# Minibinder variants against a DUF2442 domain-containing protein

The binder covered a surface of loops, short strands and helical turns on a DUF2442 domain-containing protein from Actinomycetota. This surface combined several acidic side chains with a hydrophobic patch and accessible backbone groups.

Target sequence: MGCMDPLVDVVGFEVIGDHRLRLSFEDGTVGDVAFDDREWRGVFEPLADQRFFAQVRVDPEGGTIVWPKGVDMAPEPLYAEARSHPAPASPAHR

Starting minibinder, 93 residues: GKEVMTIRFKGLSKKEVLRIKRNILSYELGKDPELLKRLYEFFQKNKDKIELEKSNKSVLEKLIELSKKYELKKVSMEVDKNGNYTLILEFEN

Computed backbone of the complex, before any changes:
Amino acid sequence: MGCMDPLVDVVGFEVIGDHRLRLSFEDGTVGDVAFDDREWRGVFEPLADQRFFAQVRVDPEGGTIVWPKGVDMAPEPLYAEARSHPAPASPAHR
Amino acid sequence: GKEVMTIRFKGLSKKEVLRIKRNILSYELGKDPELLKRLYEFFQKNKDKIELEKSNKSVLEKLIELSKKYELKKVSMEVDKNGNYTLILEFEN
């Protein structure tokens, strides 16, 4: 059954700056993802406001980050970017 | 104009449907062709469990068509009495 691979669930986060997150993944990967060059259109328009952006949470059922109003993202591109910008392992593993 | 795309799922779990929803949302945000490839593979694997309401086009064909002309404005997710999920995508220009 290939529907569950790759296993890239997000398990933790830290807001590390304006539209910047440090993400922790189930496989132990920790890395930084920048969102500051995005066009926030349509359903994503609230994310342009850093105060809304900072309300990010991990959705443990979906295994990714989610914001209010049902806004979320697929973890696979987040994982790819995090791997390209590795960070020291965070003690906030949960 | 407004367009609505309704995707019905039969026998897929909430987690599986949420994964599809997130891949669609991420595609709409960045237009990354790798996300289209992932969606295509998933739809092919689950071909008999996924259908586009009131259309003879594939879900992916319709998504690409609407994404060229419209902006995704709202996504809704519903569940029926049998536990089957529906995603409703509302596009506007």

The binder's first helix lay against the target's Trp40, Phe44 and Gly70 to Glu76. Its second helix reached the target's Glu76 and Pro77, and its third strand ran beside the target's Arg41 to Val43. Each variant carried one binder mutation and was compared with the parent sequence, the best design up to that point. All structures and effects on binding were computed for the modelled interface, not measured.

## 1. L25K

L25K, in the first helix, came out behind in the prediction. Leucine had rested against the target's Phe44, whereas the lysine variant could not be placed reliably. A charged group probably suited this aromatic neighbour less well.

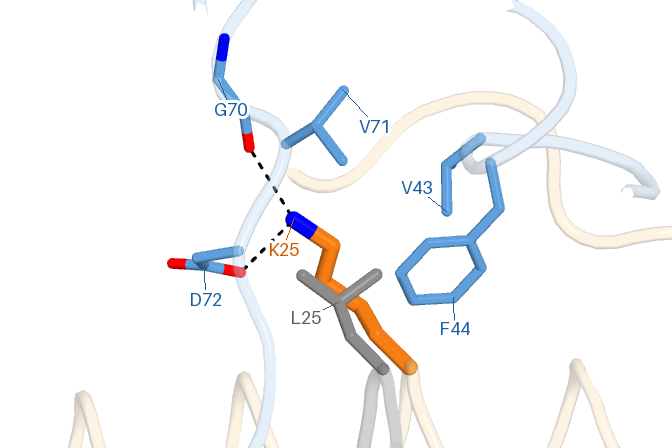
L25K near the target's Phe44 and Asp72, with the old side chain gray, the new one orange and target residues blue. Each close-up shows one of several predicted models, with close polar atoms joined by dashes; only those that persist from model to model count as bonds in the text.

## 2. K21R

Predicted affinity was essentially unchanged by K21R, also in the first helix. Arginine preserved the salt bridge to the target's Asp72 but lost lysine's hydrogen bond to the target's Gly70 backbone. A new salt bridge between binder Glu71 and target Arg41 may have offset this and other losses. Lysine was retained.

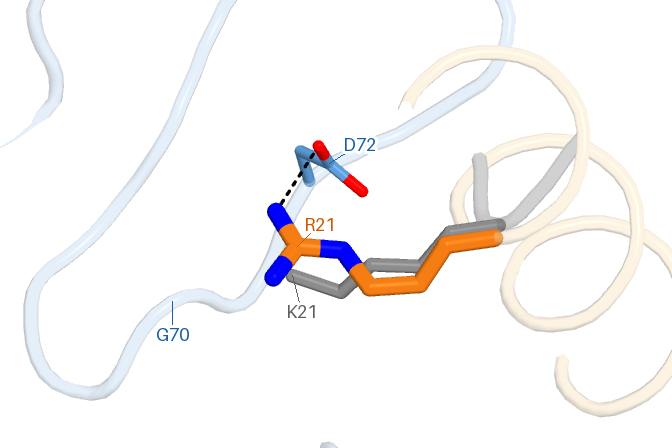
K21R with the target's Gly70 and Asp72.

## 3. N23H

N23H raised predicted affinity. Asparagine at this first-helix position had touched only the target's Ala74. Histidine kept that contact, reached the target's Met4 and hydrogen-bonded to its Glu76. A ring offering both packing surface and a hydrogen-bond donor plausibly suited this mixed site, although contacts along the binder's third strand also changed. The variant became the parent sequence.

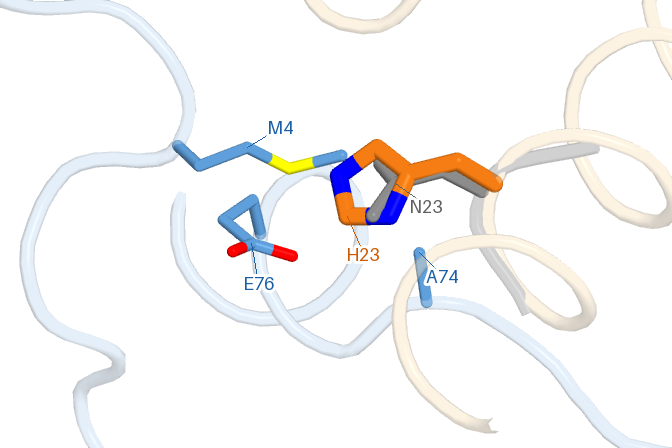
N23H with the target's Met4, Ala74 and Glu76.

## 4. L25K

On the new parent sequence, L25K came out far behind in the prediction. Leucine had lain against the target's Phe44 and Asp72, and lysine again left the binding arrangement uncertain, consistent with a preference for nonpolar packing.

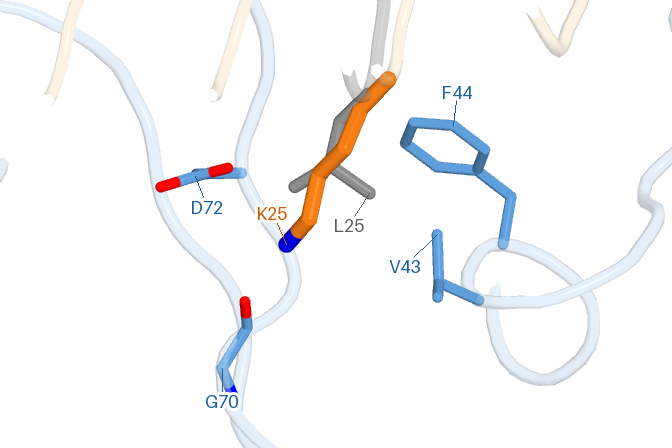
L25K beside the target's Val43, Phe44 and Asp72.

## 5. L29G

Predicted affinity fell sharply with L29G, and no dependable model of the complex emerged. This first-helix leucine had nestled against the target's Trp40, Phe44 and Met73. Glycine has no side chain to cover that hydrophobic patch and may also have loosened the helix.

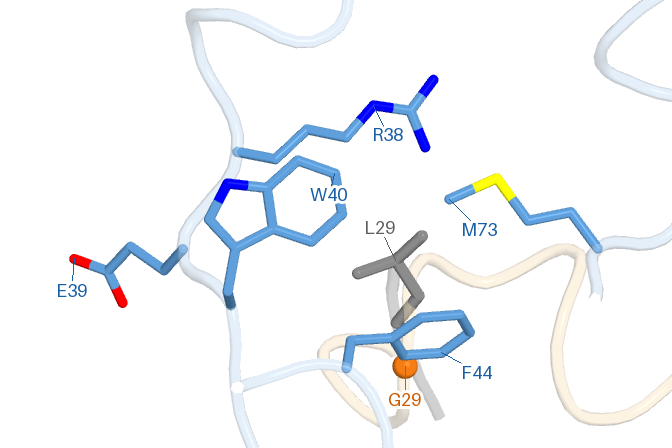
L29G with the target's Trp40, Phe44 and Met73.

## 6. L18E

L18E caused a large drop in predicted affinity. Leucine, in the first helix, had only grazed the target's Asp59, but glutamate put a negative charge near the target's Asp72. Repulsion from this acidic surface was the likely cause.

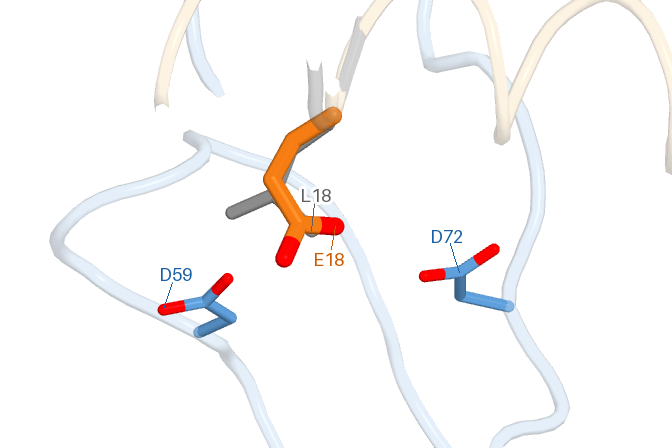
L18E near the target's Asp59 and Asp72.

## 7. R19N

The prediction put R19N behind the parent sequence. Arginine had extended from the first helix to pack on the target's Met4 and form a salt bridge with its Glu76. The shorter, neutral asparagine merely brushed the target's Leu7. New contacts elsewhere, including a salt bridge from binder Lys15 to target Asp9, apparently did not compensate.

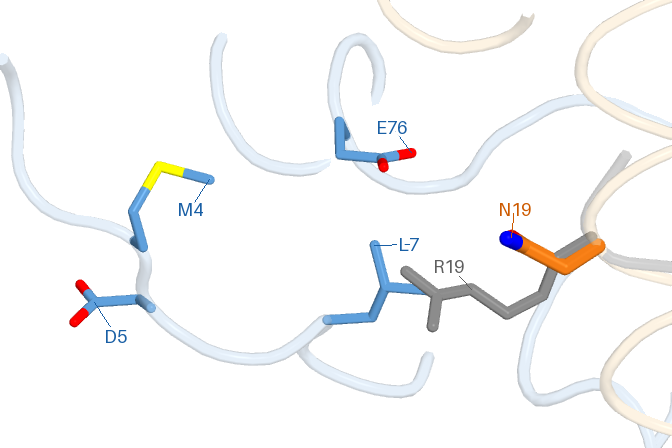
R19N with the target's Met4, Leu7 and Glu76.

## 8. S26V

With S26V, predicted affinity fell steeply and the binder's placement became unreliable. Serine, in the first helix, had hydrogen-bonded to the target's Ala74 backbone. Valine lacks the hydroxyl for that bond, and its branched side chain may have crowded a close approach.

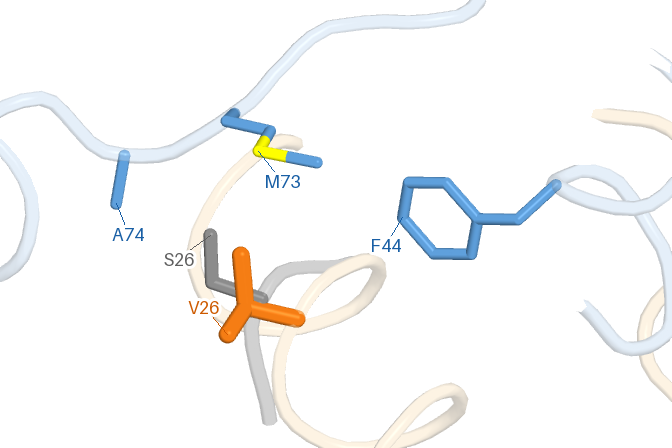
S26V with the target's Phe44, Met73 and Ala74.

## 9. K21R

Repeated with binder His23 present, K21R came out far behind in the prediction. Lysine had engaged the target's Gly70 backbone and Asp72, while arginine yielded no trustworthy complex. Its bulkier tip may have fitted poorly, but the contacts did not explain why it had been tolerated earlier.

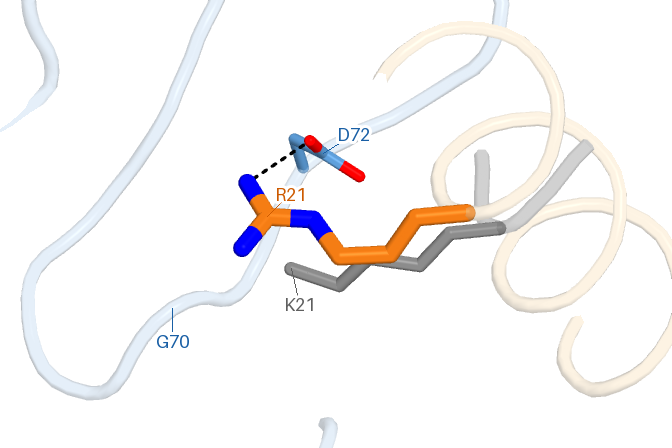
K21R beside the target's Gly70 and Asp72.

## 10. L25A

L25A lowered predicted affinity. Alanine still touched the target's Phe44 but no longer reached its Asp72, and binder Leu29 lost contact with target Met73. Together with the lysine results, this suggested that the position needed bulk as well as nonpolar character.

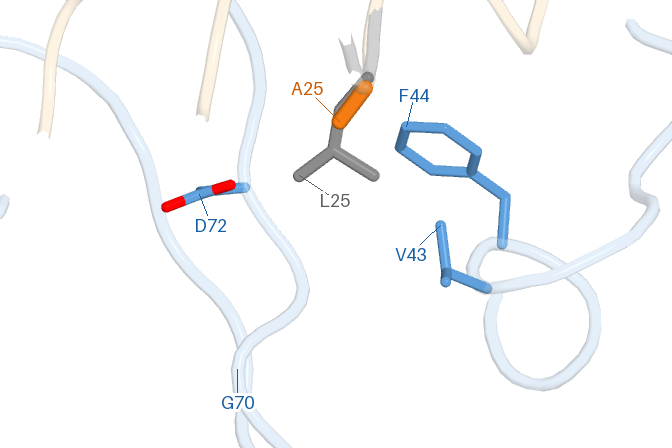
L25A with the target's Phe44 and Asp72.

## 11. R22Q

Predicted affinity rose markedly with R22Q, in the first helix. Arginine had formed salt bridges with the target's Asp59 and Asp72. Glutamine gave these up but kept the packing against the target's Thr64, Asp72, Met73 and Ala74. It also hydrogen-bonded to the target's Gly62 backbone, and its own backbone bonded to that of Ala74.

The binder shifted, bringing its Leu18 onto the target's Glu61 and Gly62, and its Lys15 into a salt bridge with the target's Asp9. The smaller side chain probably let the helix seat better, outweighing the lost charge pairing. This variant became the parent sequence.

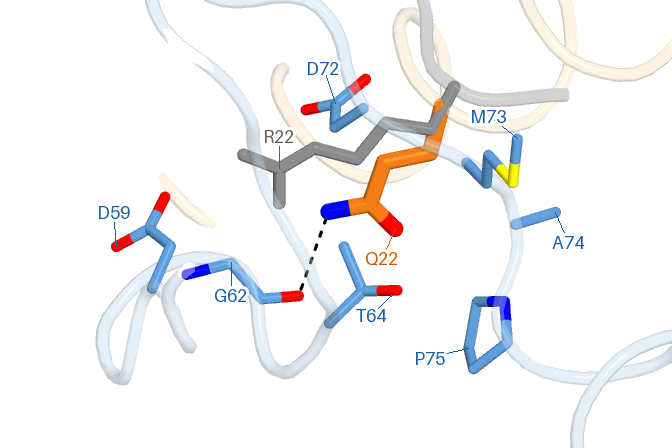
R22Q with the target's Asp59, Gly62, Thr64, Asp72 and Ala74.

## 12. L72Y

L72Y, in the third strand, came out behind in the prediction. Like leucine, tyrosine packed on the target's Val43 and kept the backbone hydrogen bond to it. A few contacts appeared elsewhere, so the interface offered no clear reason for the decline.

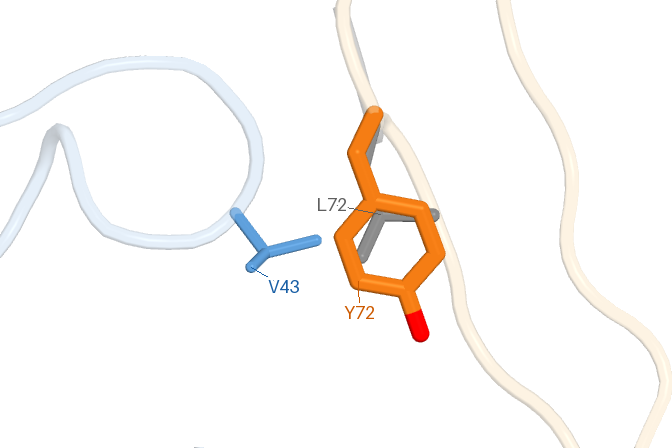
L72Y with the target's Val43.

## 13. Q22V

Q22V greatly reduced predicted affinity. Valine still touched the target's Asp72 and Ala74, but lost the packing on its Thr64 and Met73 and the hydrogen bonds to its Gly62 and Ala74 backbone. Being smaller than arginine was evidently not enough; glutamine's reach and polar amide both seemed to matter.

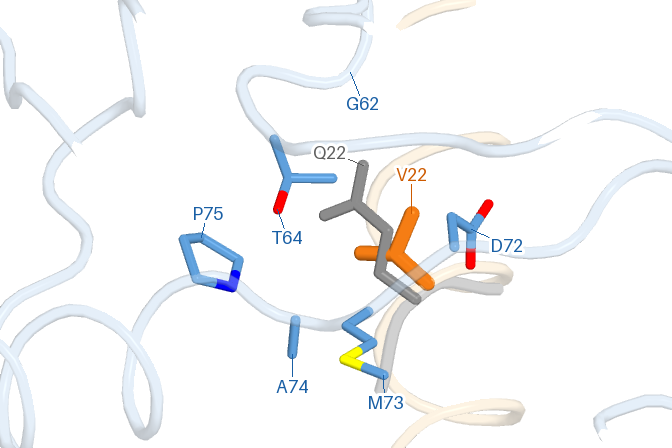
Q22V with the target's Gly62, Thr64, Met73 and Ala74.

## 14. E71Q

E71Q, in the third strand, came out level in the prediction and was not kept. Glutamine still lay against the target's Arg41, without glutamate's salt bridge to it or the hydrogen bond to the target's Gly42 backbone. Those polar contacts appeared to contribute little overall.

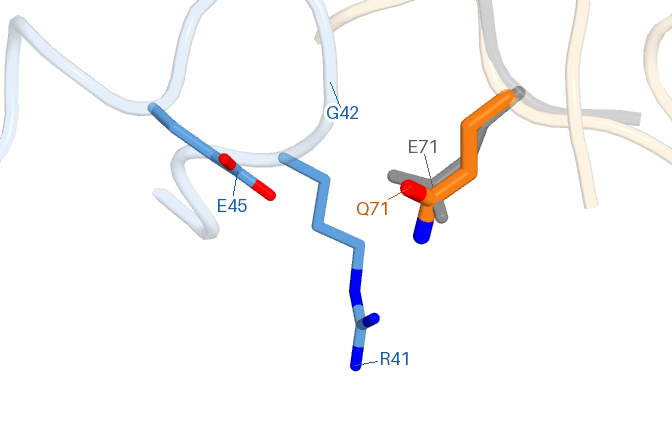
E71Q with the target's Arg41, Gly42 and Glu45.

## 15. L25K

Predicted affinity also fell when L25K was made alongside binder Gln22. This time lysine kept leucine's contact with the target's Phe44, formed a salt bridge with its Asp72 and hydrogen-bonded to its Gly70 backbone. However, binder Lys21 lost its own bond to Gly70, and binder Leu18 and Gln22 lost some packing. The new lysine may have competed for partners that were already engaged.

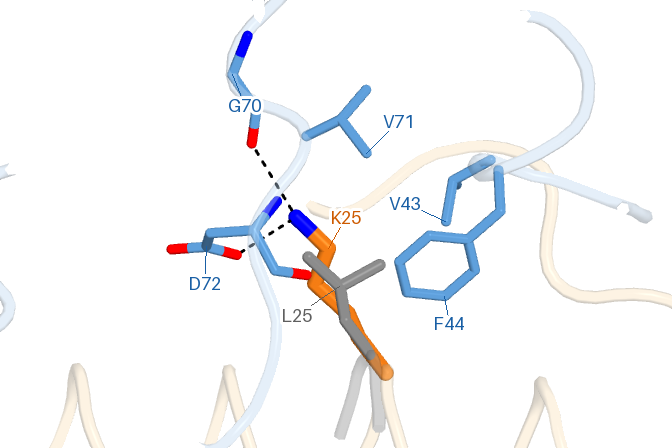
L25K with the target's Phe44, Gly70 and Asp72.

## 16. R19I

R19I made no appreciable difference to predicted affinity, and arginine stayed. In this parent sequence, arginine packed on the target's Leu7 and formed a salt bridge with its Asp9; isoleucine kept only the packing. Nonpolar contact may have sufficed where asparagine offered little, though asparagine was tested on a different parent sequence.

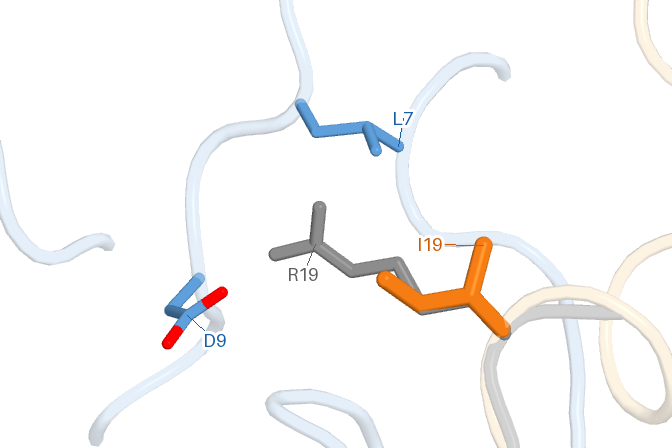
R19I with the target's Leu7 and Asp9.

## 17. L35I

The prediction did not separate L35I, in the second helix, from the parent sequence, so it was not adopted. Leucine had skimmed the target's Ala74 and Pro77, whereas isoleucine packed on Pro77. This peripheral position seemed to accept either nonpolar shape.

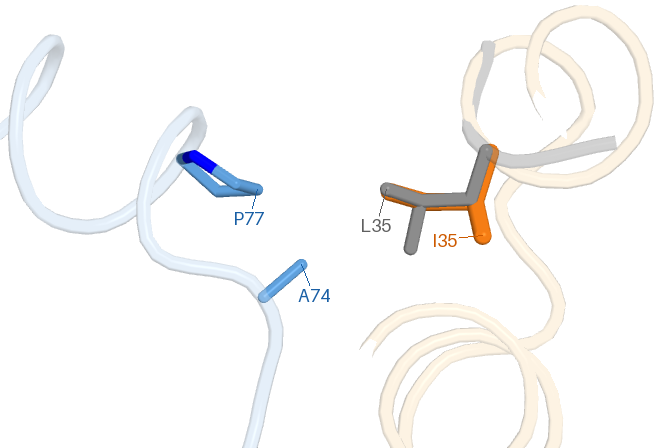
L35I with the target's Ala74 and Pro77.

## Final design and interface preferences

The best design combined N23H and R22Q. It came out far ahead of the starting design in the prediction, with a confidently modelled interface.

Final sequence: GKEVMTIRFKGLSKKEVLRIKQHILSYELGKDPELLKRLYEFFQKNKDKIELEKSNKSVLEKLIELSKKYELKKVSMEVDKNGNYTLILEFEN

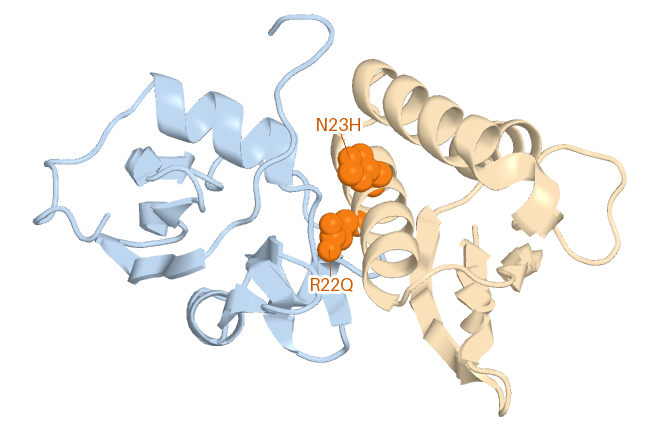
The final complex, with the target pale blue, the binder pale orange and the side chains changed by R22Q and N23H as orange spheres.

The predictions favored an interface carried by the binder's first helix. Leucines at 25 and 29 covered the hydrophobic patch around the target's Phe44 and Trp40. Beside them, the preferred side chains made well-placed hydrogen bonds: binder Lys21 to the target's Gly70 backbone, Gln22 to its Gly62 backbone, His23 to its Glu76 and Ser26 to its Ala74 backbone. Binder positions 19, 35 and 71 were more permissive, accepting isoleucine, isoleucine and glutamine, respectively.

The predictions disfavored shrinking either leucine, valine at 22 or 26, asparagine at 19, tyrosine at 72 and, with His23 present, arginine at 21. A negative charge at 18, near the target's Asp72, was costly, yet positive charge did not guarantee a gain: lysine lost to leucine at 25, and arginine to glutamine at 22. Despite the target's acidity, close fit and hydrogen bonds to its backbone appeared to matter more than additional salt bridges.